# Designing a minibinder against assimilatory sulfite reductase

This site on assimilatory sulfite reductase poses a problem of mixed chemistry. Lysines and arginines lie among nonpolar side chains and loop backbone, so a binder must fit the greasy patches while replacing the water it strips from polar groups. Every structure here is computed, and every verdict on binding comes from a prediction rather than a measurement.

Target sequence: MVETMTRTNIPEKGAIIQRDMETFSISPHIPGGFVEPAMLRKIADVAEKYGARYVKITGAQRIAIIGIREEALDDAWAEFDDRSKAIGMTIRSIQMCPGTRACKKARQDSPGLGFALDEEFYGKPAPAKFKMGVSGCPNCCSDSWMKDLGFIGTEKGFNAVVGGKGGGTPKPGREIAEGLTAEQAVALARKVIAFYRENGKAPERLGATIERVGFEAFLKAVN

Starting binder, 91 residues: QKIDLDDLVEIFLDYASGDESSFYKEAEKLADKYDEDSEEFMEAMIDIVQNFADYVDENDVDKSKEELREFLERLIRQIFKKHGKESLLDN

This is the structural model for those sequences.
């Protein structure tokens, strides 16, 4: 019997080991879940060409191509040009609702802020995964309360919340700012992420870092 | 003595369910009890967290505890092997 190869995630290839310990999942970056038809066709073509087990639309507003063998990873990624491959201890895809671009309840242009955050931060290193969400109104369709850094549109601007997380024991974030412009929200994100990079200890998420360092010290650092 | 694999699995299940603050305390207890090379042991534990968290995020599947336990058991063995810690695990 041939001993099986030891396989784990391959972060430099954006490849996530699957439960069979042989195949990988990859998720080409789709900013804000706004996908062009050509990209959608390319994802389908790559999935078929490289024998993917299935294609899954994920909660992170990406499309995962699941079941690609290790030797096919470089060729599969080559189909997507210079798309970022962020997994692991990085700033992840920014979740967005359509905002004022397509939702009549929206009070703010959540994609405008979301794309600005994506452009500046996606794929950059962090002590652990770092998730952001931008919702255009208090209905909070991007689950901003459950993100490390969330923004919620109101008539006055974006409110900011920090330290949220989902999972089996979800905890909502704490509000730290109200009525921000998109530019002010990006400036706040720089300070929050800088604080996290300076104080976080892998694999702590932002909320645990704030709890350990102290909420008042955190507020002082970002205000 | 050897680390009970079930004890390790529970640490990572608790982390994934949102109990992130206890991770270091539990991992340090195991390092102190079982492994004098605690720095490499902690690197292995963090490596497992990253691999497991990415798997859970990307697959977005029904998370029966039994299914996740099977994945974690395989993952822990592979990562401990990668870090030279496989001898610490029970058979």
């Amino acid at each position: 019997m041939v001993e099986t190869m030891t396989r784990t995630n391959i972060p430099e290839k954006g490849a996530i080991i699957q439960r069979d310990m042989e195949t990988f999942s990859i998720s080409p970056h789709i900013p804000g879940g706004f996908v062009e038809p050509a990209m959608l066709r390319k994802i389908a073509d790559v999935a078929e060409k490289y024998g993917a087990r299935y294609v899954k639309i994920t909660g992170a507003q990406r499309i995962a191509i699941i079941g690609i063998r290790e030797e096919a990873l470089d060729d599969a990624w080559a189909e997507f040009d210079d798309r970022s491959k962020a997994i692991g201890m990085t700033i992840r895809s920014i979740q967005m609702c359509p905002g004022t671009r397509a939702c009549k309840k929206a009070r703010q242009d959540s994609p405008g802020l979301g794309f600005a955050l994506d452009e500046e931060f996606y794929g950059k290193p962090a002590p652990a995964k770092f998730k952001m969400g931008v919702s255009g109104c208090p209905n909070c369709c991007s689950d901003s309360w459950m993100k490390d850094l969330g923004f919620i549109g109101t008539e006055k601007g974006f409110n900011a919340v920090v330290g949220g997380k989902g999972g089996g024991t979800p905890k909502p974030g704490r509000e730290i700012a109200e009525g921000l412009t998109a530019e002010q929200a990006v400036a706040l994100a720089r300070k929050v992420i800088a604080f996290y990079r300076e104080n976080g200890k892998a694999p702590e998420r932002l909320g645990a870092t704030i709890e350990r360092v102290g909420f008042e010290a955190f507020l002082k650092a970002v205000n | 003595q050897k680390i009970d694999l079930d004890d390790l699995v529970e640490i990572f299940l608790d982390y994934a369910s949102g109990d992130e603050s206890s991770f270091y305390k539990e991992a340090e207890k195991l390092a102190d009890k079982y492994d004098e090379d605690s720095e490499e042991f902690m690197e292995a534990m963090i490596d497992i967290v990253q691999n497991f968290a990415d798997y859970v995020d990307e697959n977005d599947v029904d998370k029966s505890k039994e299914e996740l336990r099977e994945f974690l058991e395989r993952l822990i063995r592979q990562i401990f092997k990668k870090h030279g810690k496989e001898s610490l695990l029970d058979n």

Each mutant is made from, and compared with, the best design so far, called the parent. Mutations are always in the binder, and target residues are marked as such.

## 1. Y24I/D54I

Is predicted binding impaired by Y24I/D54I?

Result: Yes, severely, and the parent stays.

The mutant has no reliable docked position. In the parent, Y24 in helix 2 only grazes target A202. D54 in helix 3 does much more, forming a salt bridge with target R92, hydrogen bonding to target N9 and the G88 backbone, and resting against target I16. Isoleucine cannot make those polar bonds, so D54I is the likelier cause, though it is not tested alone.

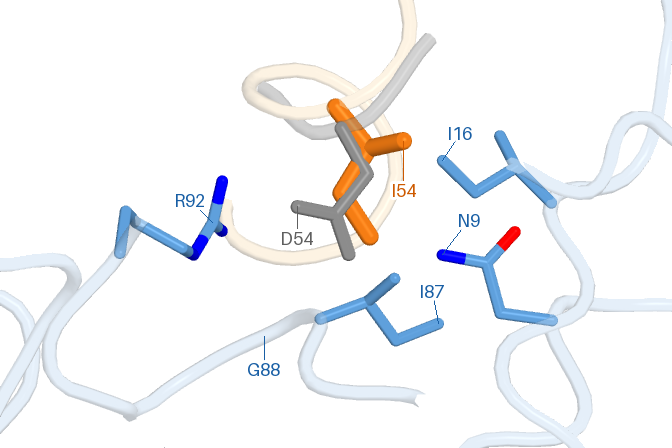
D54I, laid onto the parent's pose near target N9, G88 and R92, with the old side chain gray, the new one orange and target residues blue. Each close-up shows one of several predicted models, with close polar atoms joined by dashes; some don't hold up in repeat predictions, and the text doesn't count them.

## 2. Y55S

Does Y55S leave the modelled binding better or worse?

Result: Worse, so the parent stays.

Y55 in helix 3 lies against target Q18 and R19, and with serine the placement of the binder becomes uncertain. Serine keeps a hydroxyl but lacks the ring, suggesting that this loop needs a broad surface to lean on.

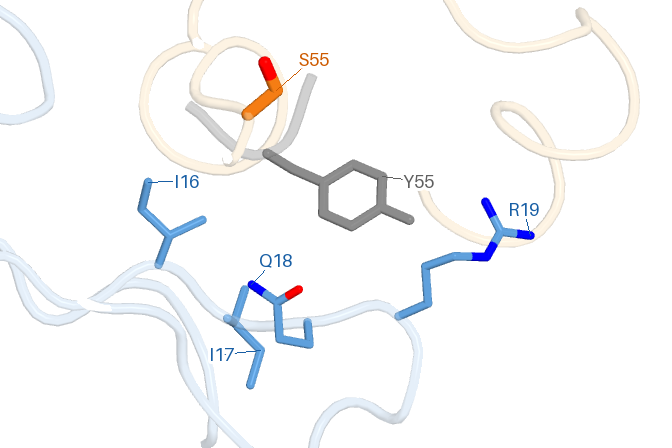
Y55S near target I16, I17, Q18 and R19.

## 3. S17P/E58P

Is the target expected to be held more firmly with S17P/E58P?

Result: No, less firmly, and both mutations are dropped.

No dependable pose emerges. In the parent, S17 in helix 1 bonds through its backbone to target T169. E58 in helix 3 pairs with target R62, hydrogen bonds to target S27 and touches target I16. Proline has neither a backbone NH nor a charge and tends to distort helices, so either mutation could be responsible.

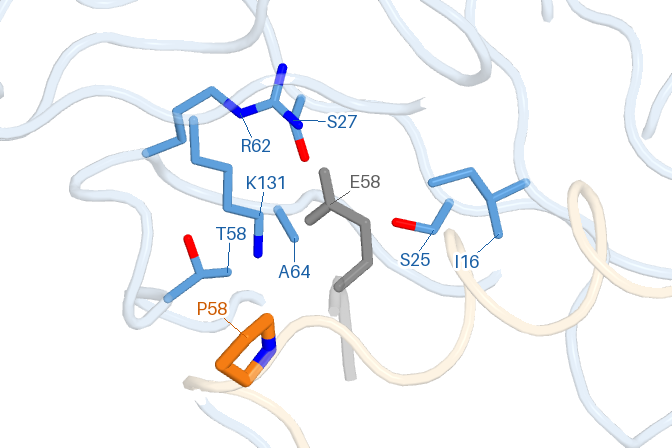
E58P, laid onto the parent's pose near target I16, S27 and R62.

## 4. Q50Y/F71M

Does Q50Y/F71M impair predicted binding?

Result: Yes, and the parent is kept.

Q50 in helix 3 fits against target M89, whereas tyrosine only brushes target N9 and M89. In helix 4, M71 keeps the contact F71 has with target M21 but loses target R19. Binder D54 also loses its hydrogen bond to target N9. Packing loosens at both positions, and the blame cannot be divided.

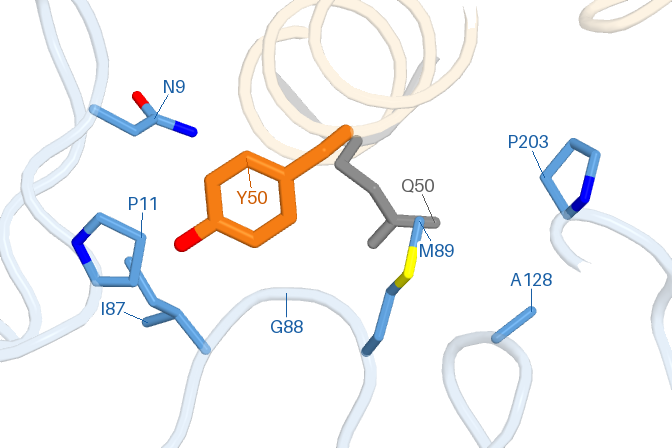
Q50Y near target N9, G88 and M89.

## 5. K81E

Is the computed binding better or worse with K81E?

Result: Neither; it looks about equal, and the parent stays.

K81 in helix 4 scarcely reaches target T6, and glutamate makes no lasting contact. Binder Q78 shifts its packing from target T6 to R7. The charge reversal probably matters little because it lies at the rim.

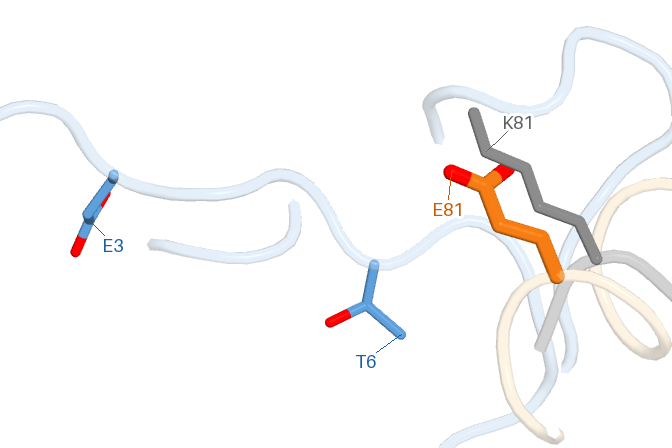
K81E near target E3 and T6.

## 6. Q78N

Does Q78N give a firmer predicted hold on the target?

Result: Yes, firmer, and this mutant becomes the parent.

Q78 in helix 4 hydrogen bonds to the backbone of target R7 and leans on target T6 and M21. Asparagine keeps the bond and instead packs against R7 itself. The amide, one carbon shorter, may suit the distance to this loop better.

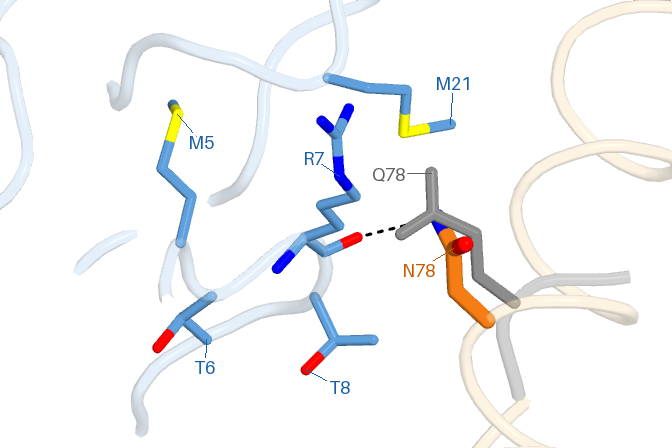
Q78N near target T6, R7, T8 and M21.

## 7. D54W/E58H

Is modelled binding impaired by D54W/E58H?

Result: Yes, greatly, so the parent stays.

The mutant cannot be docked with confidence. Neighboring turns of helix 3 lose the carboxylates that pair with target R92 and R62. Bulky tryptophan and mostly neutral histidine are probably poor substitutes beside these arginines, though their separate effects are unknown.

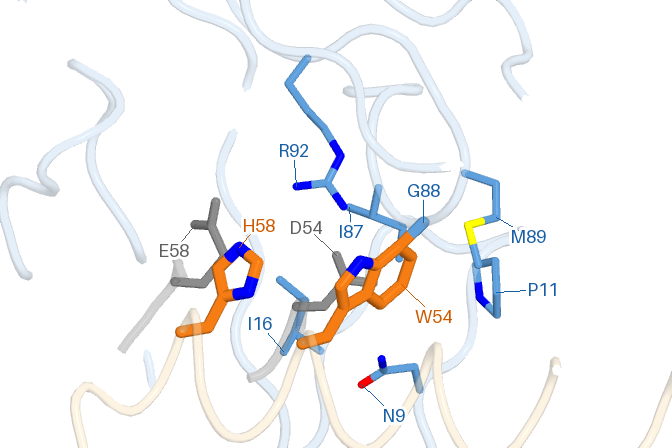
D54W/E58H, with target N9, I16, G88 and R92 among the residues drawn.

## 8. K63R

Does K63R make predicted binding better or worse?

Result: Neither; it is about the same, and K63 stays.

In the loop after helix 3, K63 just skims target G168, and arginine finds no steady partner. The swap keeps the charge and has little contact to disturb.

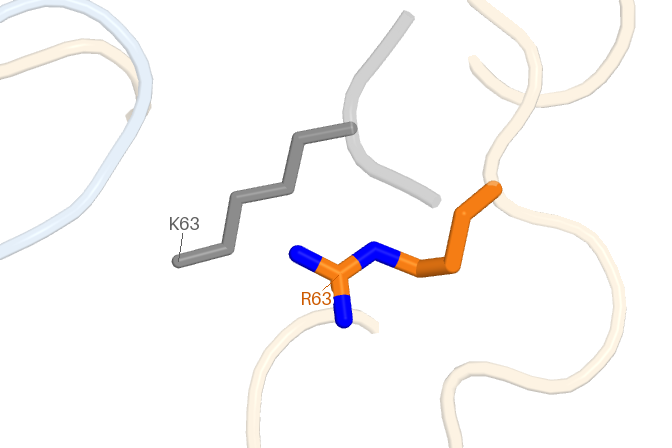
K63R, with the old binder laid onto the new pose and no target residue close enough to draw.

## 9. D54W/N59L

Is a firmer grip on the target expected from D54W/N59L?

Result: No, a far weaker one, and the parent stays.

Again the pose is unreliable. N59 in helix 3 has only glancing contact with target Q18 and I66, while D54 carries the polar bonds to target N9, G88 and R92. Every mutant lacking D54 has fallen sharply, which points to the aspartate, although each also has a second mutation.

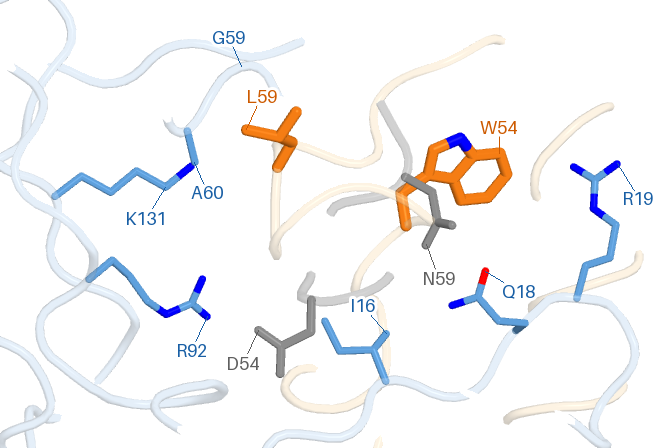
D54W/N59L, laid onto the parent's pose near target I16, Q18, R19 and R92.

## 10. Y24I/N59S

Does Y24I/N59S impair predicted binding?

Result: Not at all; it is enhanced, and both mutations pass into the new parent.

Where Y24 grazes target A202, isoleucine settles against target P203, a sensible nonpolar pairing. S59 retains only a light touch on target Q18. Either could supply the gain. The presence of Y24I here further implicates D54I in mutant 1.

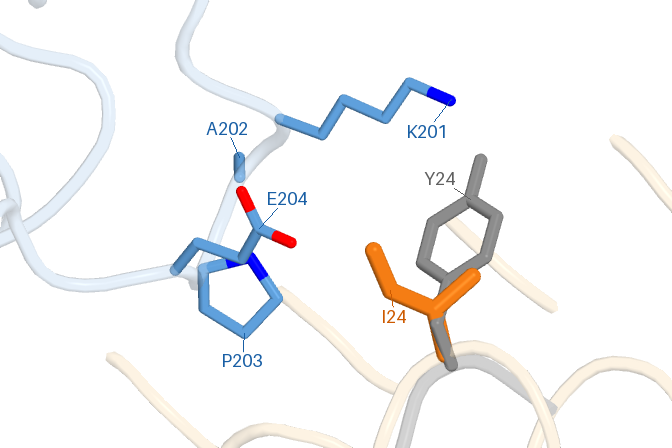
Y24I near target A202, P203 and E204.

## 11. Y15F/E20D

Is modelled binding better or worse after Y15F/E20D?

Result: Neither; it is about level, and the parent stays.

In helix 1, F15 still rests on target P203 but lacks the hydroxyl that bonds Y15 to its backbone. In helix 2, D20 keeps the salt bridge from E20 to target K165, trading packing on target R205 for a bond to its backbone. Retaining the ring and the charge may be enough, or small effects may cancel.

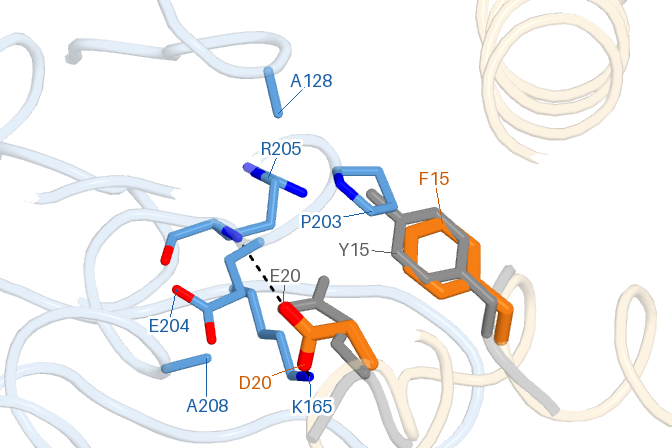
Y15F/E20D near target K165, P203 and R205.

## 12. V49A/F71H

Is the target predicted to be bound more firmly with V49A/F71H?

Result: No, less firmly, and neither mutation is kept.

Shrinking V49 in helix 3 nearly removes its contact with target P203. H71 keeps target M21 and picks up I17 and Q18, but loses R19. Elsewhere, binder E20 gains a salt bridge to target R205 and binder I46 reaches target P203, while binder D57 and E58 lose bonds to target R92 and S27, respectively. Poorer nonpolar packing at either mutated position could explain the decline.

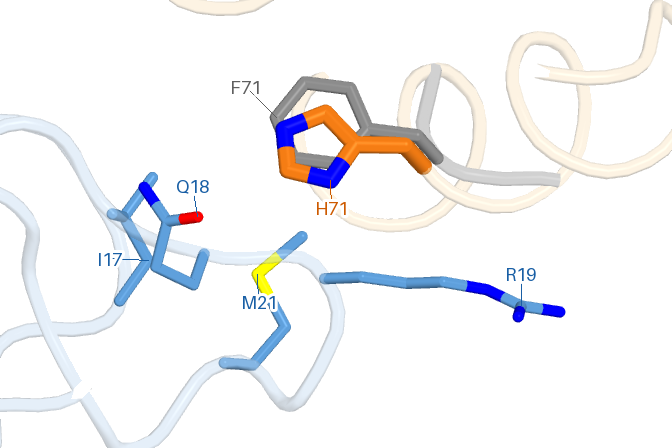
F71H near target I17, Q18, R19 and M21.

## 13. E20A

Is computed binding impaired by E20A?

Result: Yes, so the parent keeps E20.

Alanine gives up the salt bridge to target K165 and the packing on target R205. Other links go too: binder G18 to target K165, binder I46 to target M89, and binder D57 to target R92. Since aspartate is tolerated in mutant 11, the negative charge seems to matter more than side-chain length.

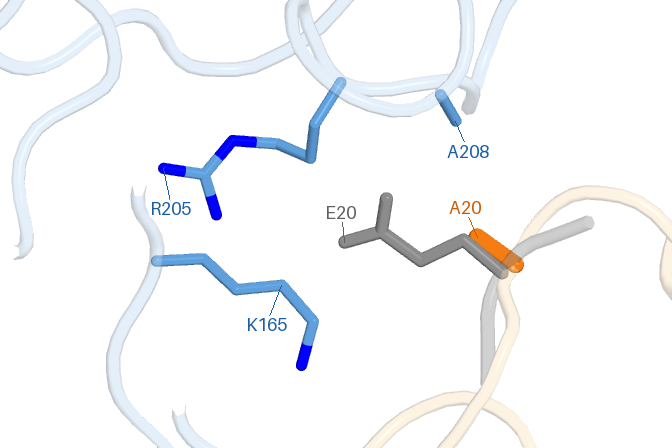
E20A near target K165, R205 and A208.

## 14. I24F/Y55F

Does I24F/Y55F leave predicted binding better or worse?

Result: Better, and this mutant becomes the parent.

F24 loses the contact I24 has with target P203. F55 lies against both target Q18 and R19, where the parent's tyrosine packs only on Q18. Binder E58 gains packing on target T58, while binder I46 leaves target M89. Together with Y55S, this suggests that the ring matters more than the hydroxyl, though the gain cannot be assigned to Y55F alone.

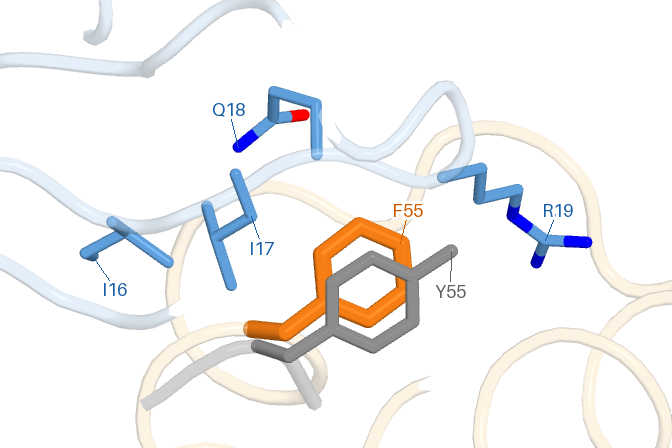
Y55F near target I16, I17, Q18 and R19.

## 15. R74P

Is the target expected to be held more firmly with R74P?

Result: No, less firmly, and the parent stays.

Proline in helix 4 still touches target M21 but loses the hydrogen bond from R74 to the target R19 backbone. Binder I46 regains target M89, but binder F55, E58 and S59 lose contacts with target Q18, T58 and S25, respectively. A bent helix might explain these wider losses.

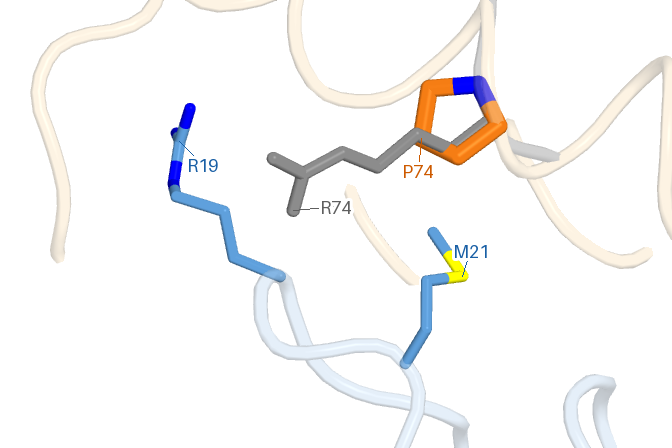
R74P near target R19 and M21.

## The final design

Mutant 14 is the best overall, carrying Y24F/Y55F/N59S/Q78N relative to the start. Its predicted binding is far better, and its interface is modelled with confidence.

Final sequence: QKIDLDDLVEIFLDYASGDESSFFKEAEKLADKYDEDSEEFMEAMIDIVQNFADFVDESDVDKSKEELREFLERLIRNIFKKHGKESLLDN

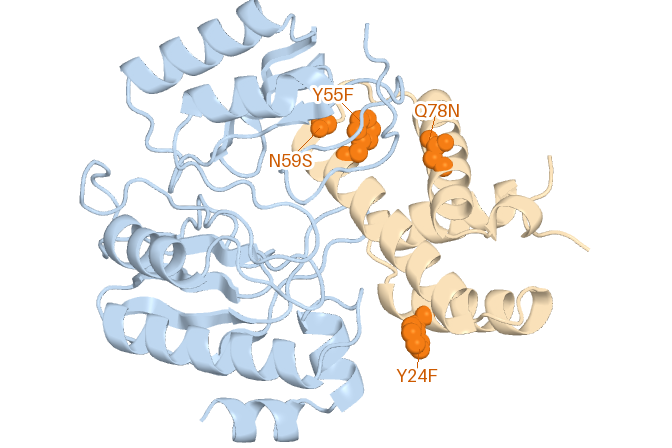
The final complex, with the target pale blue, the binder pale orange and side chains that differ from the start as orange spheres.

## What this target wants

The predictions favor acidic side chains facing the target's basic residues: binder D54 at target R92, E58 at R62, and glutamate or aspartate at binder position 20 beside target K165. Binder D57 also pairs with target K129 and K131, but is never varied.

They favor an aromatic ring at binder position 55 against target Q18 and R19, with F71 beside it, and nonpolar cover for target P203 from binder V49 and the rings at 15 and 23. For hydrogen bonds, they favor binder N78 and R74 at the target R7 and R19 backbones. Binder S59, which bonds to target Q18 and S25 in the final model, comes from a paired change, as does F24.

The predictions argue against removing those acids, shrinking the packing residues or placing proline in the contacting helices, though much of this evidence comes from double mutants. The swaps tried at peripheral binder positions 63 and 81 make little predicted difference.